Scientist: The binder covers a patch of strands and flanking loops on a peptidase S24/S26A/S26B/S26C domain-containing protein from unclassified Elusimicrobiota.

The target is MFVASEDYNDVGLKLDDRLIKRPAATFFLRAAGSEPDADIKDGDLLIVDRAEPPAPGKVIVAVVHGEMLTRRLPPGWREDDGLEVWGVVTFVIRAP

The starting antibody Fv is VH: DVQLQESGPGLVKPSQSLSLTCTVTGYSITSKYGWNWIRQFPGNELEWMGYISYSGKIYYNPSLKSRISITRDTSKNQFFLQLNPVTTEDTATYYCARGVVTTMFLQYWGQGTLVTVSA VL: DIKMTQSPSLMSASPGEKVTMTCSASSSVQFIYWYQQKPRSSPKPWIYLTSKLASGVPARFSGSGSGTSYSLTISSMEAEDAATYYCQQATSYSSTFGAGTKLEIK

Folding the sequences together gives this model.
């Protein structure tokens, strides 16, 4: 199911404009390994915004003992949980 | 220093309820971390059963979800396991453990308590 | 759930031998943990985040792997290394263990 719009017909679509809220705080990471509770699969391209505030239910990149990993923050999560949040995953790009 | 100690009956009859207490000293169970139950069967296989987080949220192993209950008493700094009903297949050594909530690394373990389920 | 398969279930090694045991995940994971357990004791944290040694673990131990395939290696077997080793994977909300590898000294 697809609905074409004049935005796609008349001007070049710039994904940066659609996907990147804060370019200076946005990074692209390749997922290594899967995290099913976050719907992240091995090889996914992650758009990560380091200025986006973490909150329960959001998917984040955490730093644990110098290693980056992805996790979904649980219900009831609080910022003082001892988890170092590097950034919030705002989009996942996956080739079928 | 953080210590966890399991307690409860060592013998339970089939179709009854298994109830265990973990008493935690040296750290408040409401401050941080996940407060886990793990069991080890006679063949030495380990099974993560579930945890209650510092904020009171509960997570269960799906294989046990219909029979397991994890609760806590924050005034006594204790958390509890109830498994109901039990069969002889629930015979195991039961451990409580403190784990990191988001990574599930089980840092501190109790010494374990054997629970035998037999008629 | 992600099934963890450890191989072999039982092995033995002479002092000084290199020991390698494996842990396979039924689908790709980000990392694993390893625990050491001796008789009449609870499991002890041994290796975390695939390759980082827990406090007090001798440098002869190492961990490696990615995706679905992981290993624990002892560069030179010592008698105190005889134990059962368990691997563990964890998602944000749940976890599973392998069935263990029992390592005996010859």
């Amino acid at each position: 199911m697809f609905v074409a719009s004049e935005d796609y017909n008349d001007v070049g679509l710039k994904l940066d404009d659609r996907l990147i809220k804060r370019p200076a705080a946005t990074f692209f990471l390749r997922a290594a390994g899967s995290e099913p509770d976050a719907d992240i699969k091995d090889g996914d391209l992650l758009i990560v915004d380091r200025a986006e505030p973490p909150a329960p239910g959001k998917v984040i990149v955490a730093v644990v003992h110098g290693e980056m990993l992805t996790r979904r923050l649980p219900p009831g999560w609080r910022e003082d949980d001892g988890l170092e949040v590097w950034g919030v995953v705002t989009f996942v790009i996956r080739a079928p | 220093d953080v210590q966890l100690q399991e307690s409860g009956p060592g013998l339970v009859k089939p179709s009854q309820s298994l109830s265990l207490t973990c008493t935690v000293t040296g750290y408040s169970i409401t401050s941080k971390y996940g407060w886990n139950w793990i069991r080890q069967f006679p063949g030495n296989e380990l099974e993560w059963m579930g945890y209650i987080s510092y904020s009171g949220k509960i997570y269960y192993n799906p294989s046990l979800k219909s029979r397991i209950s994890i609760t806590r008493d924050t005034s006594k700094n204790q958390f509890f396991l109830q498994l109901n009903p039990v069969t002889t297949e629930d015979t195991a050594t039961y451990y409580c453990a403190r784990g990191v909530v988001t990574t599930m690394f089980l840092q501190y373990w109790g010494q374990g308590t054997l629970v035998t389920v037999s008629a | 759930d992600i099934k963890m398969t450890q191989s072999p279930s039982l092995m033995s090694a002479s002092p000084g031998e290199k020991v390698t045991m494996t842990c396979s995940a039924s689908s790709s994971v980000q990392f694993i943990y390893w625990y050491q357990q001796k008789p009449r004791s609870s499991p002890k944290p041994w290796i975390y985040l695939t390759s980082k040694l827990a406090s007090g673990v001798p440098a002869r131990f190492s961990g490696s792997g990615s995706g679905t395939s992981y290993s624990l290696t002892i560069s030179s077997m010592e008698a105190e290394d005889a134990a059962t080793y368990y691997c563990q994977q964890a998602t944000s909300y749940s976890s599973t263990f392998g069935a263990g590898t029992k390592l005996e000294i010859k």

Numbering is sequential along each chain, with H: for heavy, L: for light and no prefix for the target.

Colleague: All structures and effects here are computed, not measured. Each variant is compared with the reference, the best design so far.

Scientist: What do H:Ser53 to Asn and H:Thr102 to Val do?

Colleague: They are predicted to stabilize the complex, and become the reference. In CDR-H3, valine keeps the backbone hydrogen bond to Arg71 and the Leu83 contact, and adds packing against Arg71. The CDR-H2 asparagine grazes Pro74 and Pro75, where serine had no steady partner. Either replacement could be responsible.

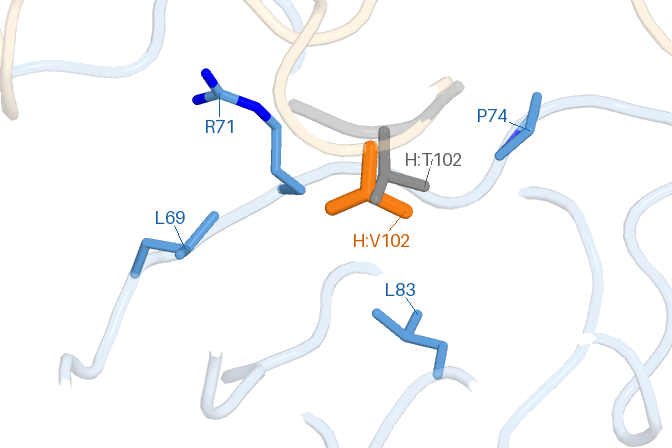
H:Thr102 to Val near Arg71 and Leu83, with the old side chain gray, the new orange and target residues blue. Only one of the repeated predictions is pictured each time, with dashes for its possible hydrogen bonds; the text follows the consensus of the predictions, so the two can differ.

Scientist: And H:Ser31 to Ala, H:Val102 to Pro and L:Ser27 to Thr?

Colleague: These are predicted to destabilize it greatly, leaving no reliable binding geometry. Both CDR1 serines only skim the target. Proline lacks a backbone NH, so it may disrupt the bond to Arg71.

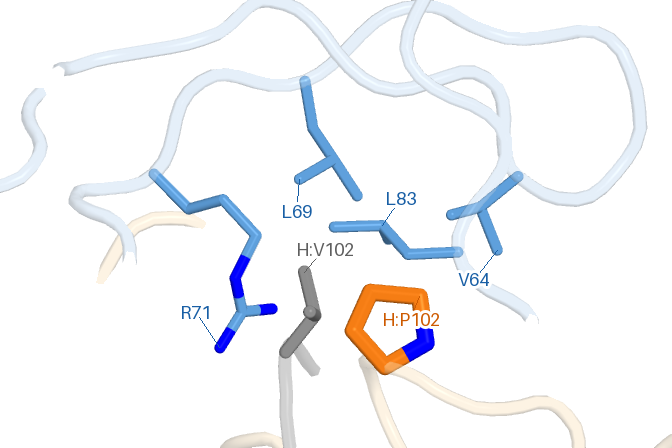
H:Val102 to Pro near Leu69, Arg71 and Leu83.

Scientist: What about L:Gln30 to Leu with L:Lys52 to Asn?

Colleague: Strong destabilization is predicted, with placement uncertain. Leucine cannot reproduce the CDR-L1 glutamine's side-chain hydrogen bonding at Thr70, and neutral asparagine cannot form the CDR-L2 lysine's salt bridge to Glu67.

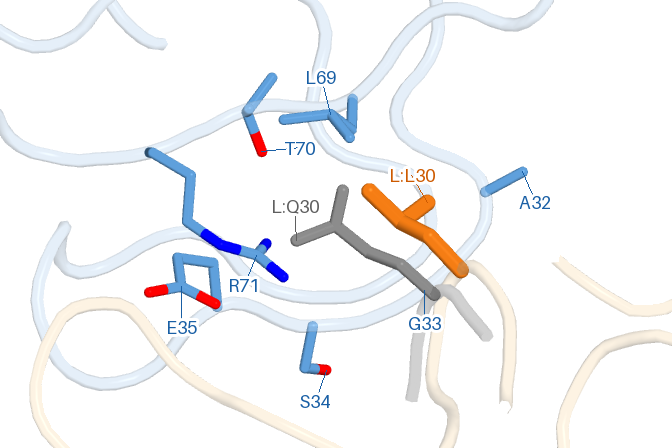
L:Gln30 to Leu near Gly33 and Thr70.

Scientist: How about H:Ser31 to Thr with L:Tyr93 to Gly?

Colleague: That pair is predicted to destabilize the complex. Threonine brushes Arg78 as serine does. Glycine, in CDR-L3, loses the tyrosine's packing against Asp37, Arg72 and Pro74 and its backbone bond to Asp37, the likelier cause.

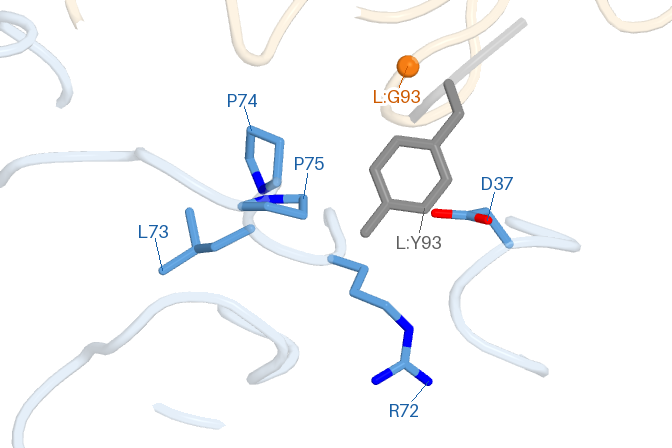
L:Tyr93 to Gly near Asp37, Arg72 and Pro74.

Scientist: Suppose we take H:Thr103 to Asn, L:Ser28 to Leu and L:Tyr93 to Val?

Colleague: The complex is predicted to be much less stable, with no dependable arrangement. In the reference, the CDR-H3 threonine rests against Val64, and the CDR-L1 serine hydrogen-bonds to Ser34 and Asp42. Leucine has no hydroxyl, and valine lacks tyrosine's broad ring, so several contacts may suffer.

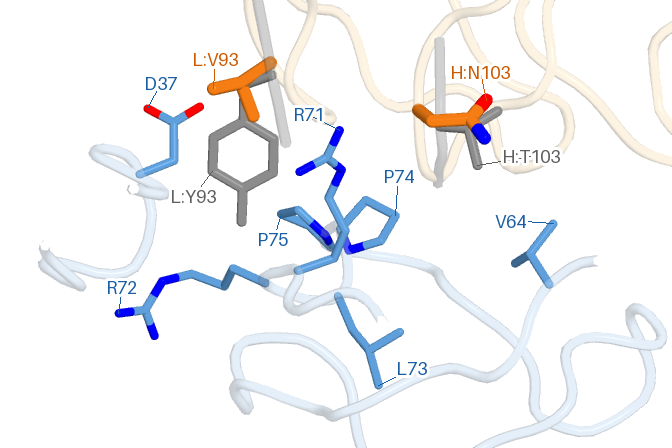
L:Tyr93 to Val and H:Thr103 to Asn, overlaid on the reference pose, with Val64, Arg72 and Pro74.

Scientist: What happens with L:Leu49 to Lys and L:Thr91 to Glu?

Colleague: They are predicted to destabilize it severely, and the fit is unresolved. The CDR-L2 leucine lies against Val64 and Glu67, while the CDR-L3 threonine touches Pro36 and hydrogen-bonds to Asp37. Lysine may suit Val64 poorly, and glutamate could repel Asp37.

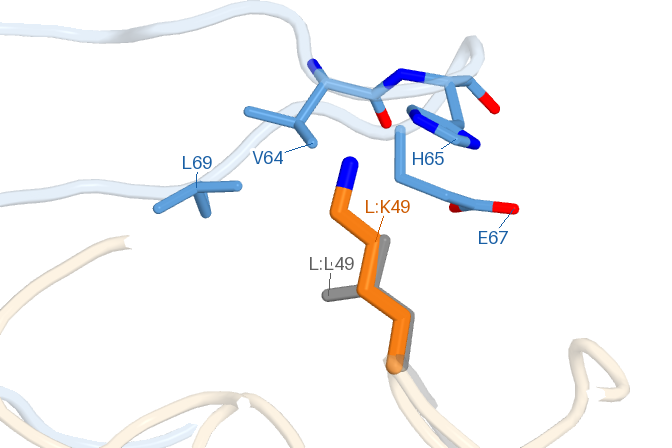
L:Leu49 to Lys, overlaid on the reference pose, near Val64 and Glu67.

Scientist: And L:Ser28 to Asp with L:Phe31 to Tyr?

Colleague: A large destabilization is predicted, without a trustworthy pose. Aspartate would bring negative charge beside Asp42. The CDR-L1 phenylalanine sits against Leu69 and Arg71, where an added hydroxyl might not fit.

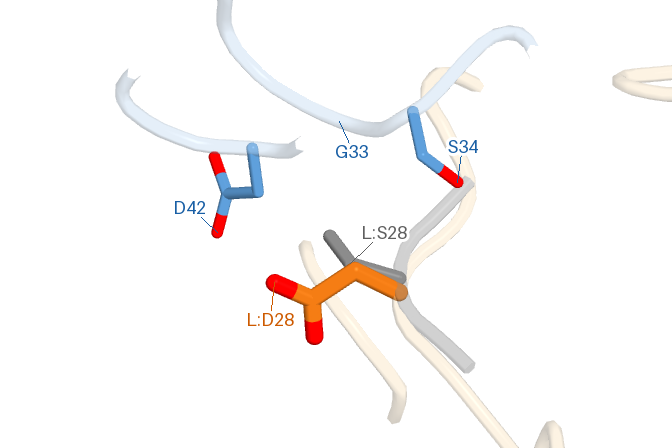
L:Ser28 to Asp, overlaid on the reference pose, near Ser34 and Asp42.

Scientist: What of L:Phe31 to Ile with L:Ser92 to Thr?

Colleague: This variant is predicted to destabilize the complex. Isoleucine hardly reaches Leu69 and Arg71. In CDR-L3, threonine keeps the bonds involving backbone with Glu35, Asp37 and Arg72 and gains contact with Pro74, but loses serine's side-chain bond to Glu35 and packing against Asp37.

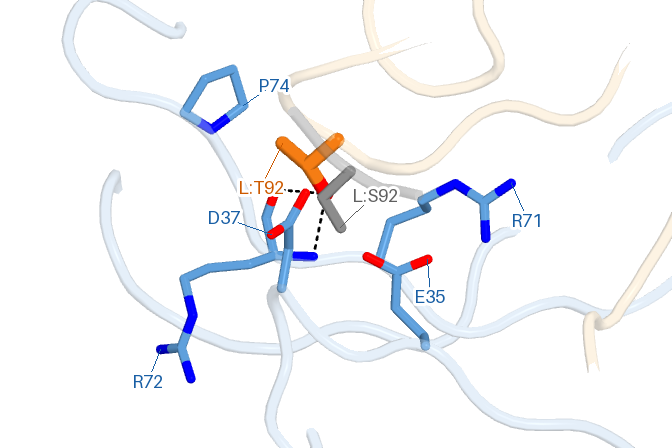
L:Ser92 to Thr near Glu35, Asp37 and Arg72.

Scientist: What do H:Thr103 to Asp and L:Ser92 to Gln give?

Colleague: They are predicted to destabilize it sharply, and no convincing pose emerges. Aspartate would put charge against nonpolar Val64, and glutamine may be too long for the serine's close hydrogen-bond network.

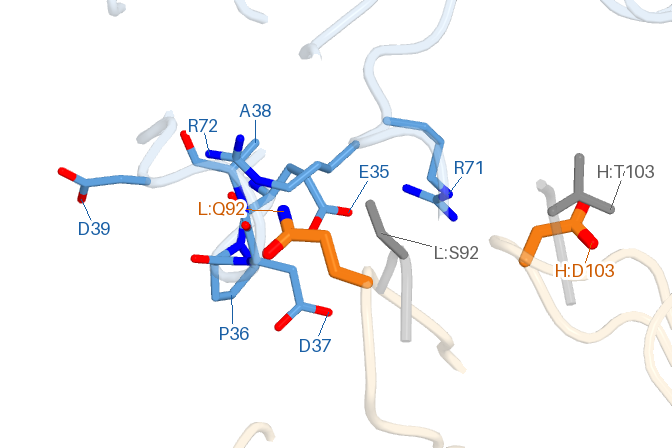
L:Ser92 to Gln and H:Thr103 to Asp, overlaid on the reference pose, with Glu35, Asp37 and Arg72.

Scientist: And L:Tyr93 to Lys with L:Ser94 to Leu?

Colleague: Predicted stability drops steeply, and the binder's position is uncertain. The serine only grazes Asp37. Lysine gives up the ring and would bring positive charge near Arg72, plausibly the larger problem.

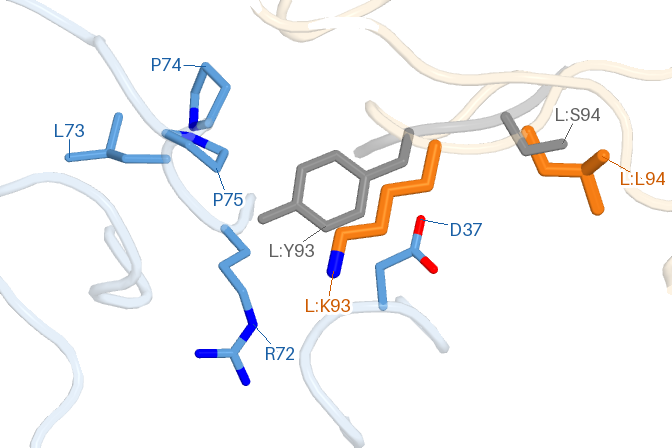
L:Tyr93 to Lys and L:Ser94 to Leu, overlaid on the reference pose, near Asp37, Arg72 and Pro74.

Scientist: How do H:Val102 to Gly and L:Thr91 to Ala fare?

Colleague: They are predicted to destabilize the complex heavily, with no settled pose. Glycine removes the side chain that meets Arg71 and Leu83, and alanine removes the hydroxyl that bonds to Asp37.

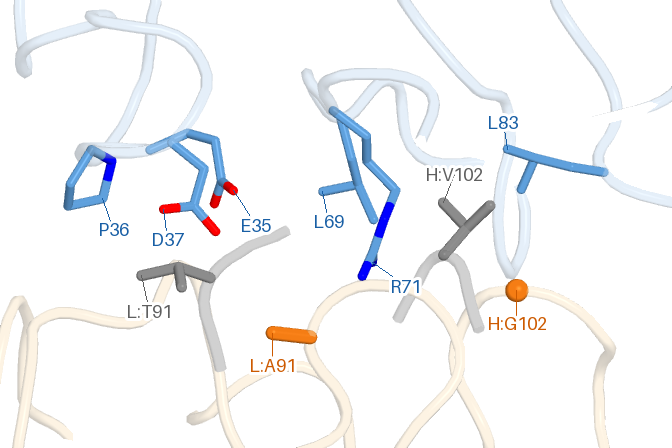
H:Val102 to Gly and L:Thr91 to Ala, with Asp37, Arg71 and Leu83.

Scientist: What about H:Ser31 to Lys with L:Tyr48 to Gln?

Colleague: This pair is predicted to stabilize the complex and is carried forward as the reference. Lysine still just brushes Arg78, and the framework glutamine packs against and hydrogen-bonds to His65 as tyrosine did. Those contacts don't explain the gain, though H:Ser55 and H:Lys57 add interactions with Gly76.

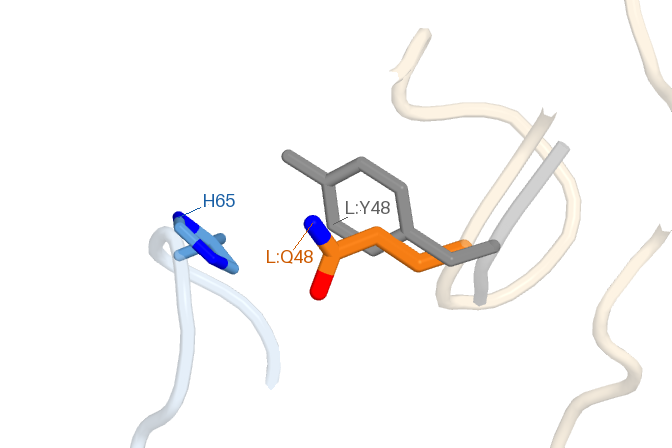
L:Tyr48 to Gln beside His65.

Scientist: And L:Gln30 to Lys with L:Lys52 to Asn?

Colleague: The prediction is marked destabilization, with no credible placement. The glutamine's fit against Gly33 and Thr70 is at risk, and the Glu67 salt bridge is forfeited again. Both variants with this asparagine also alter L:Gln30, so the causes cannot be separated.

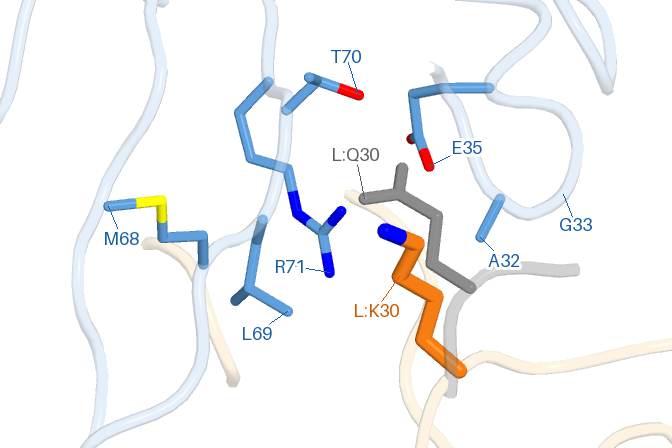
L:Gln30 to Lys near Gly33 and Thr70.

Scientist: What follows from H:Tyr54 to Phe and H:Ser55 to Arg?

Colleague: These CDR-H2 replacements are predicted to destabilize the complex. Phenylalanine keeps contact with Asp81 but loses the hydrogen bond to the Arg78 backbone. Arginine trades serine's Gly76 contacts for salt bridges to Asp80 and Asp81, while approaching the like-charged Arg78. The new bridges apparently don't cover the costs.

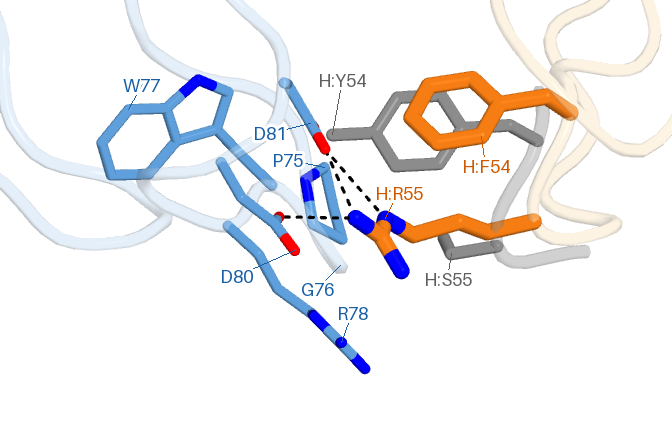
H:Ser55 to Arg and H:Tyr54 to Phe near Arg78, Asp80 and Asp81.

Scientist: And H:Lys32 to Asn with L:Thr91 to Ser?

Colleague: A less stable complex is predicted. The hydrogen bonds to the Asp81 backbone and Asp37 survive, but the smaller side chains stop packing against Asp81 and Pro36, respectively. Hydrogen bonding alone seems insufficient.

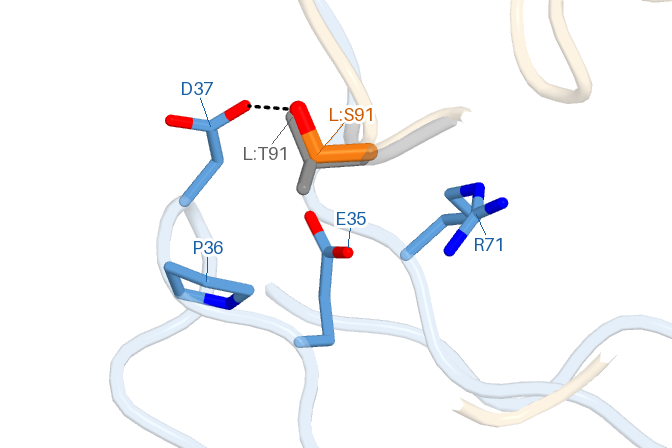
L:Thr91 to Ser near Pro36 and Asp37.

Scientist: What about H:Tyr59 to Ile, H:Val100 to Phe and H:Val102 to Ile?

Colleague: Together they are predicted to stabilize the complex greatly, and become the reference. H:Ile102 keeps valine's contacts with Arg71 and Leu83, perhaps filling the space better. H:Ile59, in CDR-H2, largely gives up tyrosine's packing against Pro74 and Pro75, and position 100 has no steady target contact before or after. Nearby, H:Val101 now meets Pro74, H:Asn53 bonds to the Pro75 backbone and H:Ser55 to Arg78. The loops may settle differently, but no single replacement can be credited.

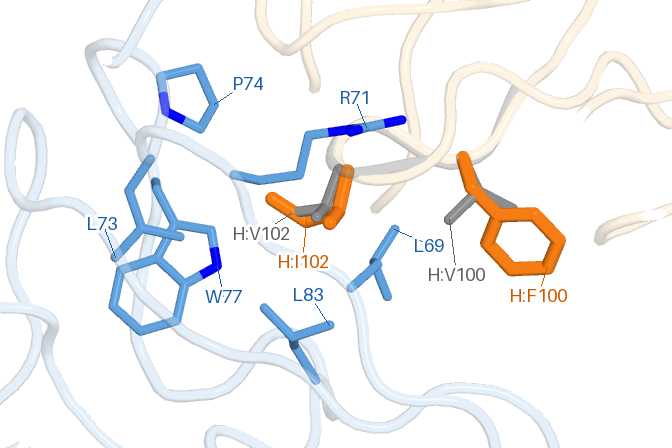
H:Val102 to Ile and H:Val100 to Phe, with Arg71, Pro74 and Leu83.

Scientist: Which design is best overall?

Colleague: That last variant, predicted to form a far more stable complex than the start, with a confidently modelled interface. It carries H:Lys31, H:Asn53, H:Ile59, H:Phe100, H:Ile102 and L:Gln48.

Its sequence is VH: DVQLQESGPGLVKPSQSLSLTCTVTGYSITKKYGWNWIRQFPGNELEWMGYINYSGKIIYNPSLKSRISITRDTSKNQFFLQLNPVTTEDTATYYCARGFVITMFLQYWGQGTLVTVSA VL: DIKMTQSPSLMSASPGEKVTMTCSASSSVQFIYWYQQKPRSSPKPWIQLTSKLASGVPARFSGSGSGTSYSLTISSMEAEDAATYYCQQATSYSSTFGAGTKLEIK

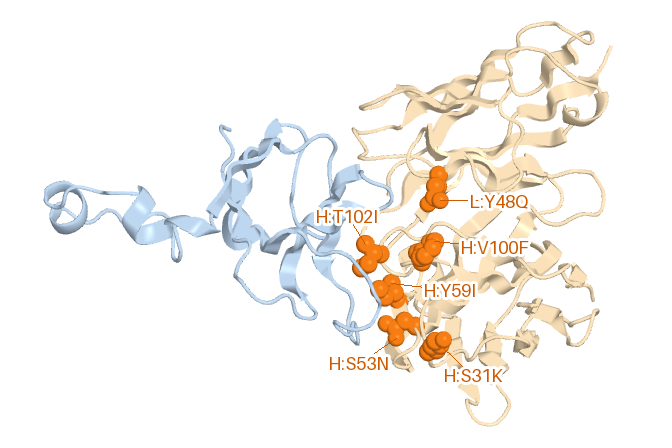
The final complex, with the target pale blue, the binder pale orange and side chains that differ from the start as orange spheres.

Scientist: So what does this target want from a binder?

Colleague: Every variant combines replacements, so individual preferences are inferences. The predictions favor a branched hydrophobe at H:102 against Arg71 and Leu83, aromatic rings at L:31 by Leu69 and L:93 by Arg72 and Pro74, and uncharged packing on Val64 from L:Leu49 and H:Thr103.

The acidic loop residues Glu35, Asp37 and Asp42 suit small hydroxyl side chains: L:Ser28, L:Thr91 and L:Ser92. The predictions also favor keeping L:Gln30 at Thr70, L:Lys52 at Glu67, and H:Lys32, H:Tyr54 and H:Ser55 along the loop from Gly76 to Asp81. They disfavor acids facing acidic residues, positive charge crowding Arg72 or Arg78, glycine or proline at H:102, and trimming side chains that pack.